The target is a type II toxin-antitoxin system MqsA family antitoxin, or possibly one domain of it.

Target sequence: MKCVICKNGETKPGRATVTLERQETTLVIKNVPAEVCANCGEEYVDEKAASRLLKTAEEVAQRGVQVDVRSYEAA

Starting nanobody, numbered sequentially along the chain: EVQLVESGGGLVQPGGSLRLSCAASGSYISIFANAWYRQAPGKGRELVAGIPRNGRTYYADSVKGRFTISRDNAKNTLYLQMNSLRPEDTAVYYCAFISVRAEDGGPYYYWGQGTLVTVSS

Folding the sequences together gives this model.
Amino acid sequence: MKCVICKNGETKPGRATVTLERQETTLVIKNVPAEVCANCGEEYVDEKAASRLLKTAEEVAQRGVQVDVRSYEAA
Amino acid sequence: EVQLVESGGGLVQPGGSLRLSCAASGSYISIFANAWYRQAPGKGRELVAGIPRNGRTYYADSVKGRFTISRDNAKNTLYLQMNSLRPEDTAVYYCAFISVRAEDGGPYYYWGQGTLVTVSS
Repeated sequence: MKCVICKNGETKPGRATVTLERQETTLVIKNVPAEVCANCGEEYVDEKAASRLLKTAEEVAQRGVQVDVRSYEAA
Repeated sequence: EVQLVESGGGLVQPGGSLRLSCAASGSYISIFANAWYRQAPGKGRELVAGIPRNGRTYYADSVKGRFTISRDNAKNTLYLQMNSLRPEDTAVYYCAFISVRAEDGGPYYYWGQGTLVTVSS
């Protein structure tokens, strides 16, 4: 798609690293599916991945983990 | 569900300042690209400023040097500091979180309800 922020580049399928912080928990998820602008570098995480990241963050917070680093899994 | 609530709008004199806030719930601000849009009466909604996940911030030419977008991931809140306000800045300002549809990669927006900014003598 045409980048909606810079309006000067096209996005291409790519991967993003997303860091989520809640209280004392830090969750880092690597290789999240995203559209990445070739001009400005903006990363647009897809809406299904966004929902999974939220569920993962809630799960990690319930277990009381301080830091968790993992790779995105589509299942 | 993602909910965005803007605040901080109001009536201000030319040359004045306002700080807009967008409180997010139901998800994390850091998952998305974040932006402020505005819509003046009789006009379309236009991008004012964008704050990327990993890229550089974007400002419309009409607001460069006057407006500053920022966010606080811990408070799950997006901000727009507006300085040196002009009558042409009068609009409803909308917070937006931006993702893409998984099926086709097209843009997918979450919008707030808007907050009115009026700049008048």

The structures here are computed rather than measured, so every effect on binding is a prediction.

## Variant 1: A33S/P52H

When A33S/P52H is introduced into the starting nanobody, predicted binding improves. In CDR1, Ser33 keeps alanine's packing against target Glu42 and Tyr44 and adds a hydrogen bond to Glu42. In CDR2, Pro52 only grazed Glu42, whereas histidine rests against both it and target Cys40.

Binder Asn54 loses its hold on target Glu43, but the better fit around Glu42 seems to outweigh that. Both mutations go into the parent sequence, the best design so far.

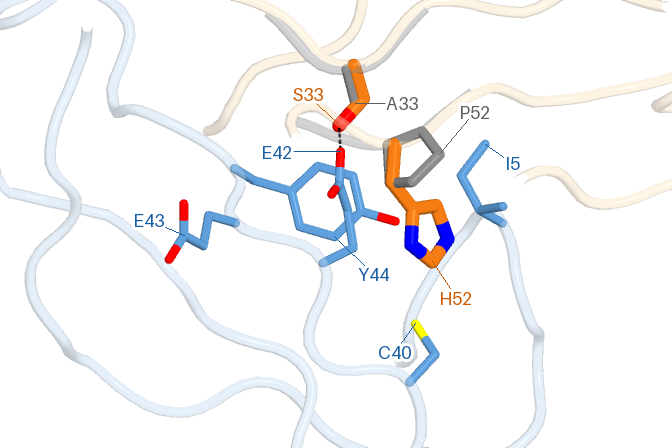
A33S/P52H beside target Cys40, Glu42 and Tyr44, with old side chains gray, new ones orange and target residues blue. Throughout, dashed lines are the polar contacts of just the one model drawn; the description keeps to bonds found in a majority of the models.

## Variant 2: S30G/F32W

The prediction for S30G/F32W is a setback. CDR1's Ser30 lightly touched target Thr19 and Leu20, and glycine makes no steady contact. Trp32 lies against target Ala50 just as phenylalanine did, so its larger ring finds no new partner. Glycine may also loosen the loop. The parent sequence stays.

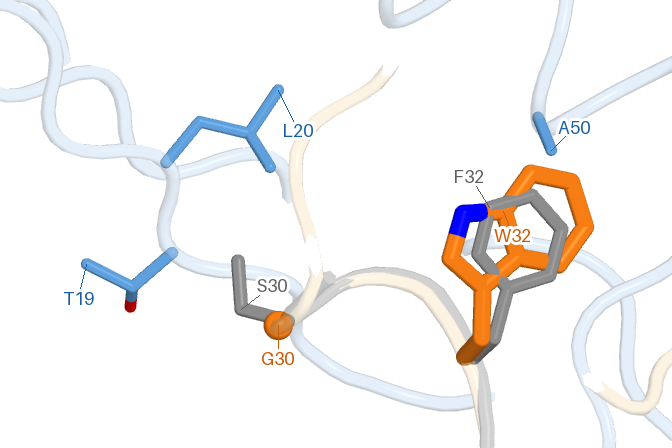
S30G/F32W with target Thr19, Leu20 and Ala50.

## Variant 3: I31T/G50E/Y108H

With I31T/G50E/Y108H in place, predicted binding is much weaker than for the parent sequence. CDR1's Ile31 sits in a hydrophobic patch formed by target Leu20, Val45, Ala50 and Leu53. The smaller, more polar threonine lets go of both leucines.

In CDR2, Glu50 presses a charge against target Ile5, which binder Tyr58 stops contacting. Either change could be costly, even though His108 in CDR3 makes fuller contact with target Glu47. None is kept.

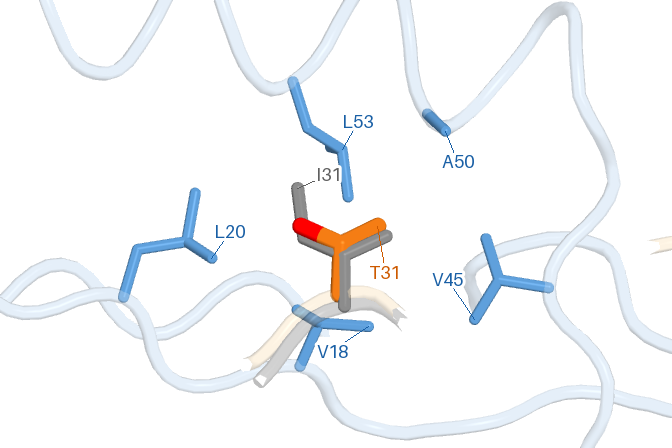
I31T among target Val18, Leu20, Val45, Ala50 and Leu53.

## Variant 4: S27D/G50L

The S27D/G50L variant is predicted to lose a lot of affinity. CDR1's Asp27, like serine before it, only brushes the target near Arg22 and Leu54. Leu50 packs against target Ile5, but framework Leu47 loses that contact, and binder Ser33 and Arg53 give up packing too.

Both charged and hydrophobic replacements for binder Gly50 now appear in large setbacks, hinting that there is little room here. Both mutations are dropped.

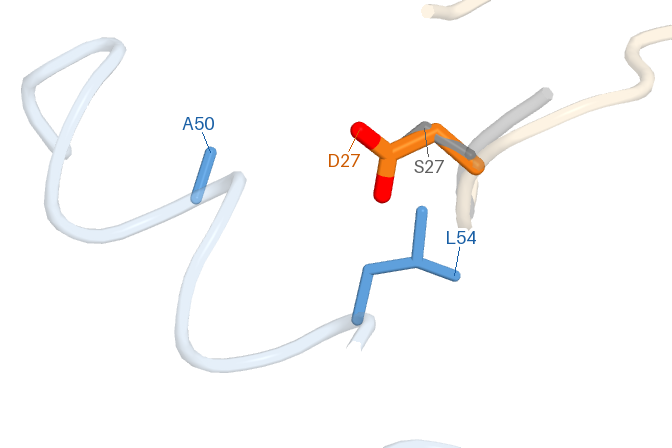
S27D near target Ala50 and Leu54.

## Variant 5: S30Y/F32I

When S30Y/F32I is introduced into the parent sequence, predicted binding declines sharply. Tyr30 reaches further than serine, leaning on target Leu20 and hydrogen bonding to the backbone of Glu21. However, Ile32 keeps little of phenylalanine's contact with target Ala50, and binder Tyr28 leaves target Ala57. The pair may disturb how CDR1 sits against the helix, and it is set aside.

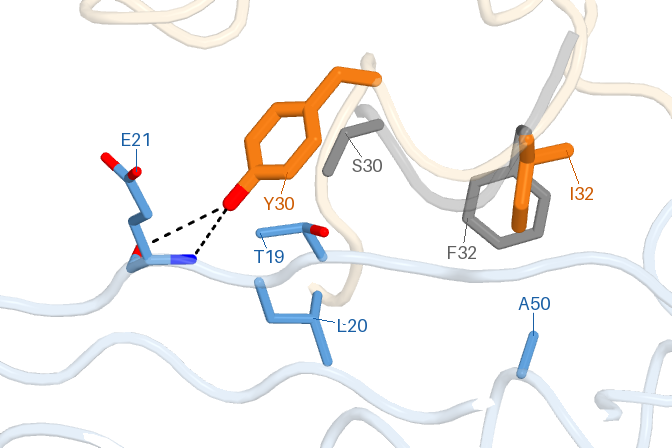
S30Y/F32I with target Thr19, Leu20, Glu21 and Ala50.

## Variant 6: D104T/G105T/Y108N

The computed verdict on D104T/G105T/Y108N is an improvement. All three lie in CDR3. Thr105 settles against target Met1 and Glu35, which glycine hardly reached. Asn108 turns tyrosine's glancing contact with target Glu47 into a hydrogen bond, and binder Ser99 and Tyr110 now bond to Glu47 too. Amides and hydroxyls are natural partners for a carboxylate.

Position 104 has no steady contact either way, though removing its negative charge may help near these acidic residues. The credit cannot be divided, and all three join the parent sequence.

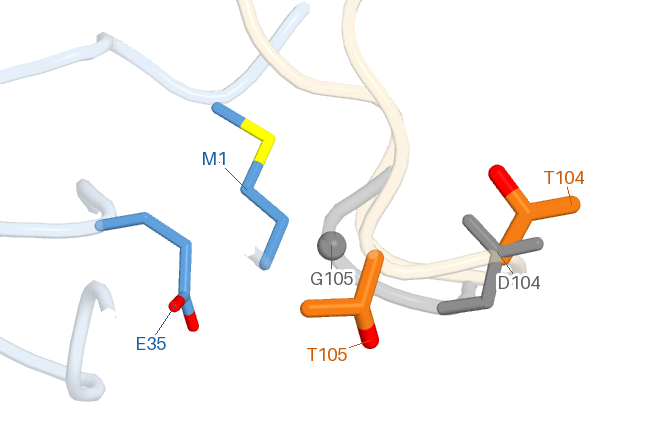
D104T/G105T with target Met1 and Glu35.

## Variant 7: I31W/R53L

With I31W/R53L in place, modeled binding is far weaker than for the parent sequence. Trp31 reaches target Val18, Leu54 and Ala57 but abandons Leu20 and Val45.

In CDR2, Arg53 formed a salt bridge with target Glu43 and hydrogen bonds to Glu42 and the backbone of Thr17. Leucine keeps only the packing against Glu43 and Val45. Losing that polar network is a plausible cause, though the tryptophan may contribute. Neither is kept.

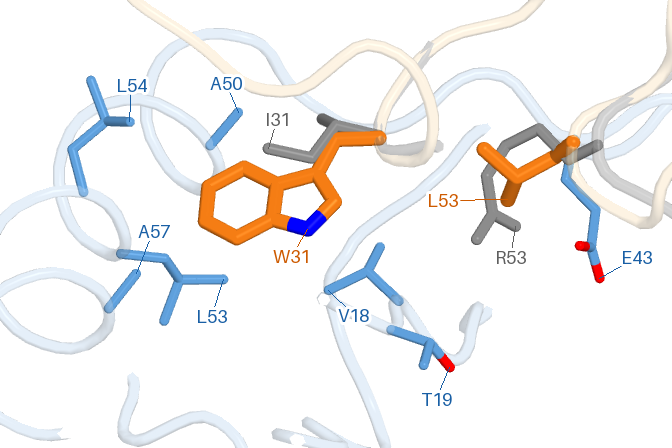
I31W/R53L with target Val18, Glu43, Ala50, Leu53, Leu54 and Ala57.

## Variant 8: S27Q/Y110A

The S27Q/Y110A variant is expected to keep its affinity. Gln27 extends beyond serine to hydrogen bond with the backbone of target Ala50 and pack on Leu54. Meanwhile, Ala110 gives up tyrosine's packing and hydrogen bond with target Glu47, and binder Ser99 loses its bond there too. Gain and loss may cancel, or both may be minor. The parent sequence is unchanged.

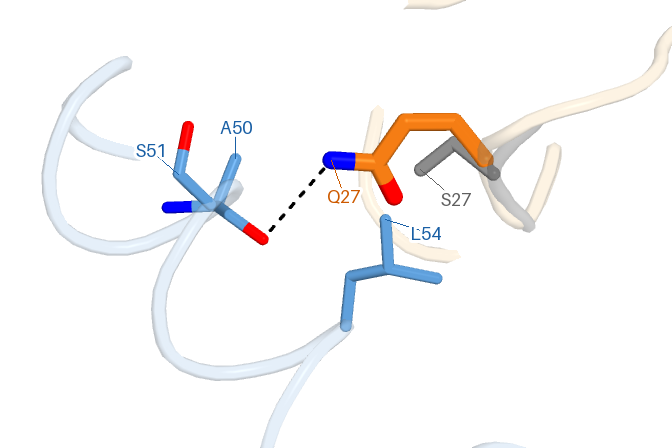
S27Q beside target Ala50, Ser51 and Leu54.

## Variant 9: F32W/I98F/N108H

When F32W/I98F/N108H is introduced, predicted binding falls steeply. Trp32 again contacts only target Ala50. In CDR3, Phe98 adds target Ile5 to isoleucine's partners, Val4 and Tyr44. His108 touches target Glu47 without asparagine's hydrogen bond, and binder Ser99's bond disappears as well.

Binder Arg101 gains a salt bridge to Glu47, but the larger rings may unsettle the fit by more than it repays. All three are discarded.

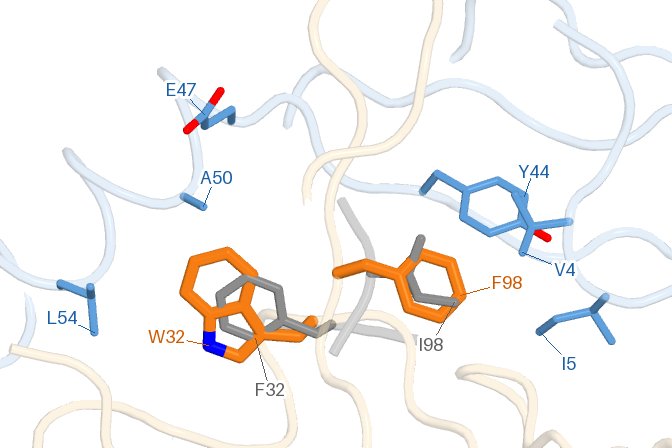
F32W/I98F with target Val4, Ile5, Tyr44, Glu47 and Ala50.

## Variant 10: I31F/I98L

For I31F/I98L, the models indicate a setback. Phe31 picks up target Val18 and Leu54 while losing Val45 and Ala50. Leu98 keeps isoleucine's contacts with target Val4 and Tyr44. That makes position 31 the likelier cause, with a flat ring perhaps fitting the patch less well than a branched chain. The parent sequence stands.

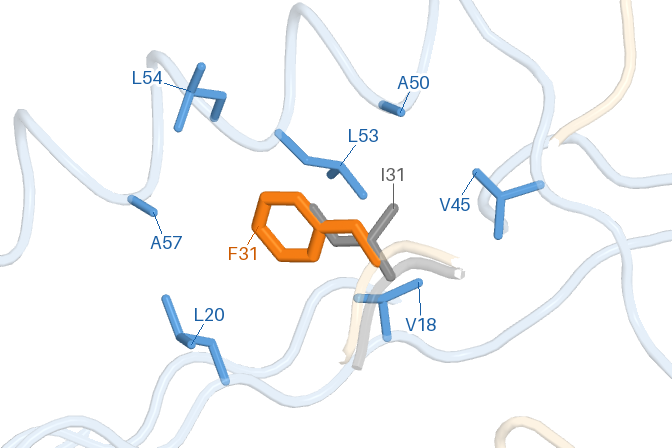
I31F among target Val18, Leu20, Val45, Ala50, Leu53 and Leu54.

## Variant 11: I31Y/Y58M

With I31Y/Y58M in place, binding is predicted to be weaker than for the parent sequence. Tyr31 hydrogen bonds to the backbone of target Leu53 and Leu54 but leaves Leu20 and Val45. In CDR2, Met58 preserves tyrosine's packing on target Ile5 and Cys6.

Every aromatic tried at binder position 31 loses target Val45, suggesting that rings cannot sit where isoleucine does. Neither mutation carries forward.

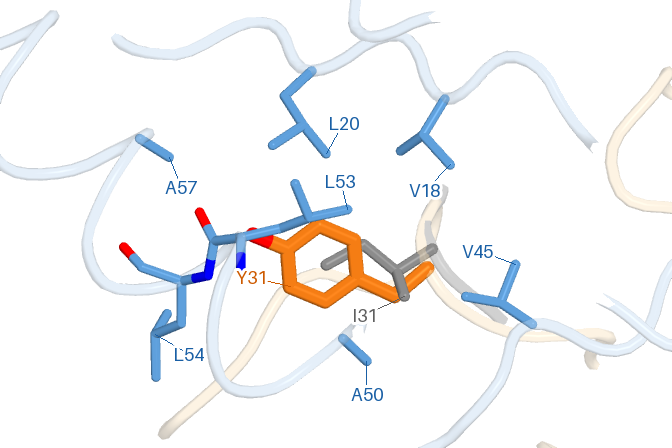
I31Y with target Val18, Leu20, Val45, Ala50, Leu53 and Leu54.

## Variant 12: S27Y/H52K/R53Q

The S27Y/H52K/R53Q variant loses much of its predicted affinity. Tyr27 gains packing on target Ala50 and Leu54 and a hydrogen bond to Ser51. Lys52 keeps histidine's partners and adds a bond to the backbone of target Cys40.

Gln53, however, merely rests against target Glu43, without arginine's salt bridge or hydrogen bonds. The additions apparently cannot make up for that, and the parent sequence stays.

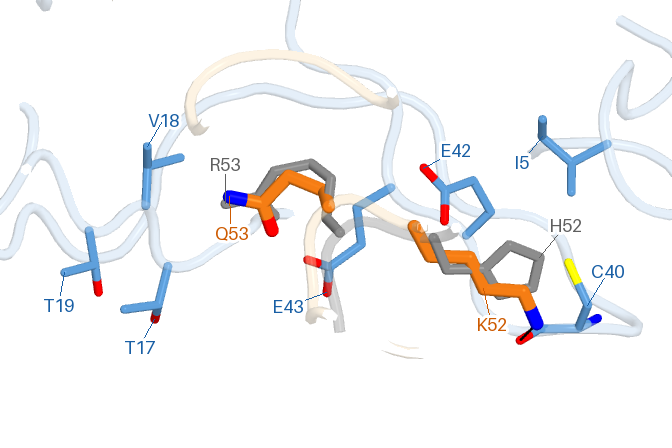
H52K/R53Q with target Thr17, Cys40, Glu42 and Glu43.

## Variant 13: S27L/V100H

When S27L/V100H is introduced into the parent sequence, predicted binding holds steady. Leu27 only skims target Arg22. In CDR3, His100 loses valine's contact with target Asp46 but still packs on Met1, Glu35 and Tyr44.

It also retains the backbone-to-backbone hydrogen bonds with target Val45 and Glu47. These need no particular side chain, which may explain the tolerance. With no gain, neither mutation is adopted.

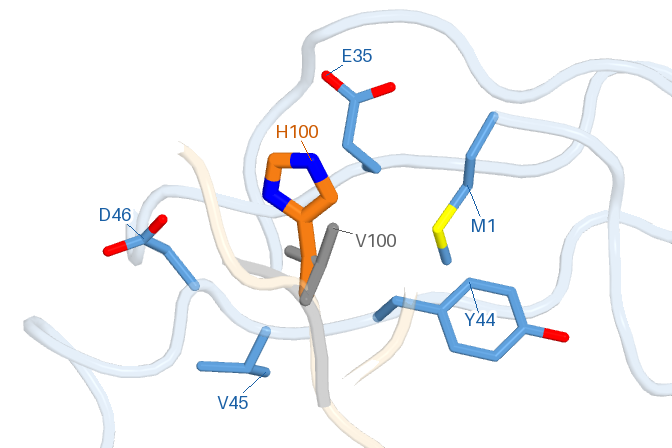
V100H with target Met1, Glu35, Tyr44, Val45 and Asp46.

## Variant 14: R53Y/S99V

The predicted result for R53Y/S99V is a major setback. Tyr53 hydrogen bonds to target Glu43 but cannot form a salt bridge, and arginine's links to target Thr17, Glu42 and Val45 vanish. In CDR3, Val99 touches target Glu47 but lacks serine's hydroxyl to bond with it.

Both mutations thus probably leave a carboxylate less well matched, despite a new salt bridge from binder Arg101 to Glu47. Both are dropped.

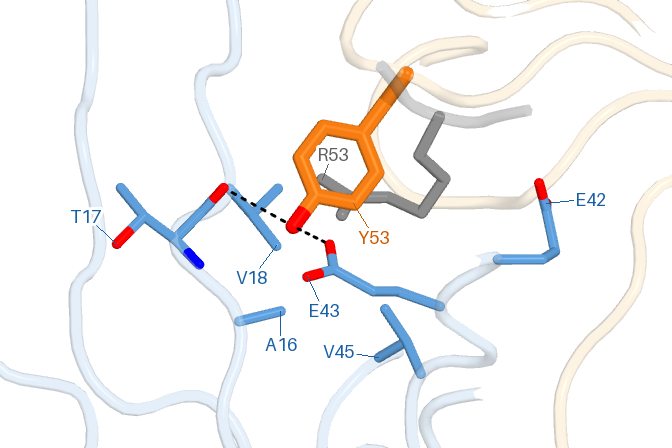
R53Y with target Thr17, Glu42, Glu43 and Val45.

## Variant 15: I31K/F32Y

With I31K/F32Y in place, expected binding is weaker than for the parent sequence. Lys31 touches target Leu20 and Ala50 and bonds to the Ala50 backbone, but loses Val45 and Leu53 and brings a charge to a hydrophobic patch. Tyr32 gives up Ala50 for a faint contact with target Glu47. The thinner nonpolar packing may explain the decline, and neither is kept.

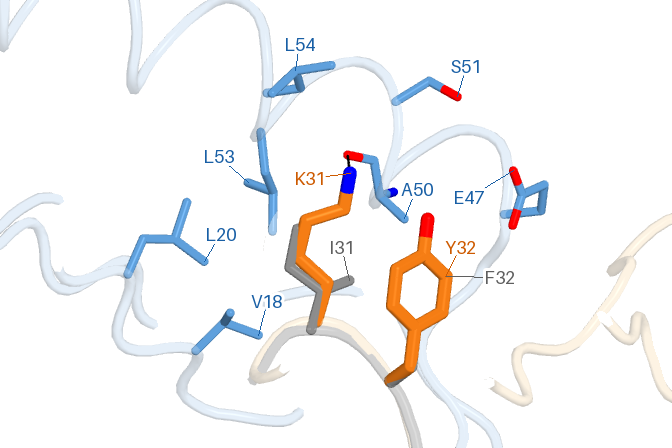
I31K/F32Y with target Leu20, Glu47, Ala50 and Leu53.

## Variant 16: S33H/R53T/E103G

The S33H/R53T/E103G variant shows a large predicted loss of affinity. His33 keeps serine's contacts and adds target Ile5, while CDR3 position 103 hardly touches the target before or after. Thr53 retains just a hydrogen bond to target Glu43.

Every variant replacing binder Arg53 fares far worse, which points to its reach and charge, although it is never mutated alone. The parent sequence remains.

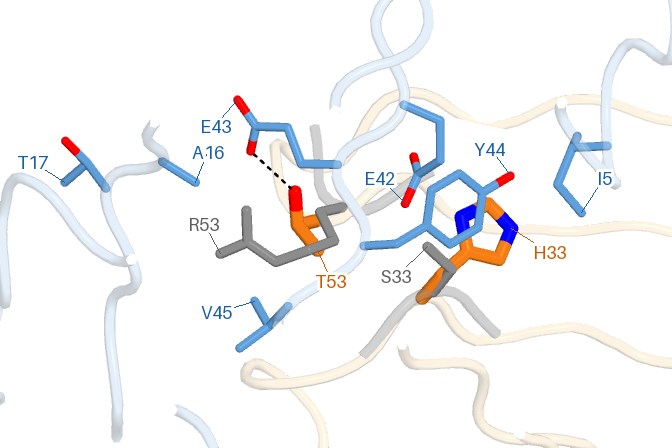
S33H/R53T with target Ile5, Thr17, Glu42, Glu43 and Tyr44.

## Variant 17: S30V/G106E

When S30V/G106E is introduced into the parent sequence, predicted binding improves. Val30 gives up serine's hydrogen bond to the backbone of target Thr19 and only grazes Thr19 and Leu20. In CDR3, Glu106 brushes target Met1 as glycine did, and target Asp46 now packs against binder Ala102 instead of Val100.

These contacts do not explain the gain. Both mutations are carried forward.

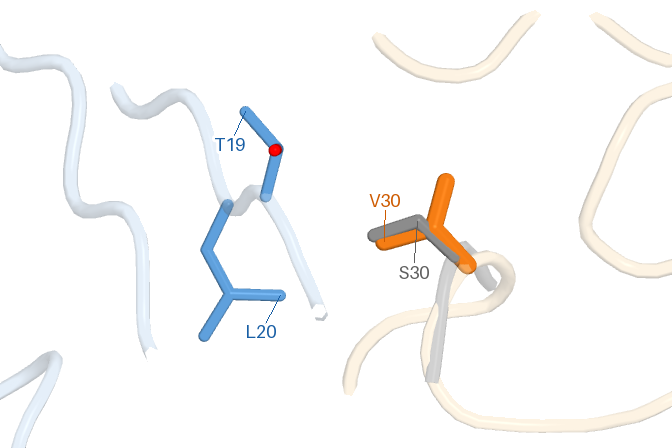
S30V beside target Thr19 and Leu20.

## What the predictions favor

The best design carries S30V/A33S/P52H/D104T/G105T/Y108N/G106E. It is predicted to bind far better than the starting nanobody, with a confidently modeled interface.

Final sequence: EVQLVESGGGLVQPGGSLRLSCAASGSYIVIFSNAWYRQAPGKGRELVAGIHRNGRTYYADSVKGRFTISRDNAKNTLYLQMNSLRPEDTAVYYCAFISVRAETTEPNYYWGQGTLVTVSS

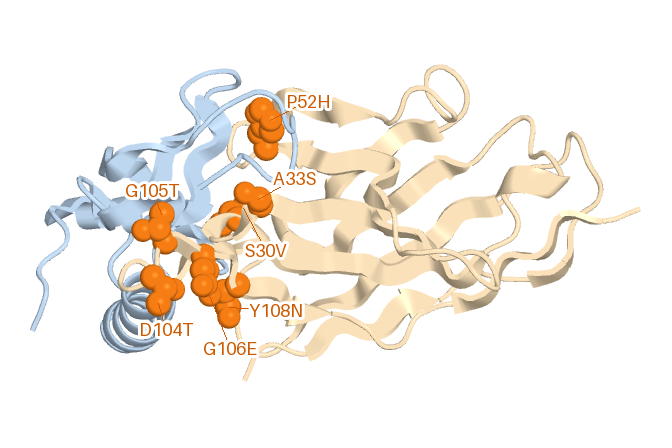
The final complex, with the target pale blue, the binder pale orange and side chains that differ from the start shown as orange spheres.

Since mutations come in groups, the case for any single residue is an inference. In CDR1, the predictions favor a branched hydrophobic side chain, Ile31, against target Leu20, Val45, Ala50 and Leu53, flanked by binder Tyr28 and Phe32.

The target's acidic residues appear to want polar partners. Binder Arg53 supplies a long, positive side chain for Glu43, while Ser33 and His52 meet Glu42. Hydrogen bond donors at binder positions 99, 108 and 110 surround target Glu47, though Tyr110 may be dispensable.

CDR3 also pairs its backbone with target Val45 and Glu47 through position 100, where valine and histidine both seem acceptable. Binder Ile98 covers target Val4 and Tyr44, and Thr105 covers Met1 and Glu35.

The predictions argue against replacing Arg53 or Phe32, adding bulk at Gly50, or putting aromatic, polar or charged residues at binder position 31. New contacts elsewhere seldom seem to repay disturbing these sites.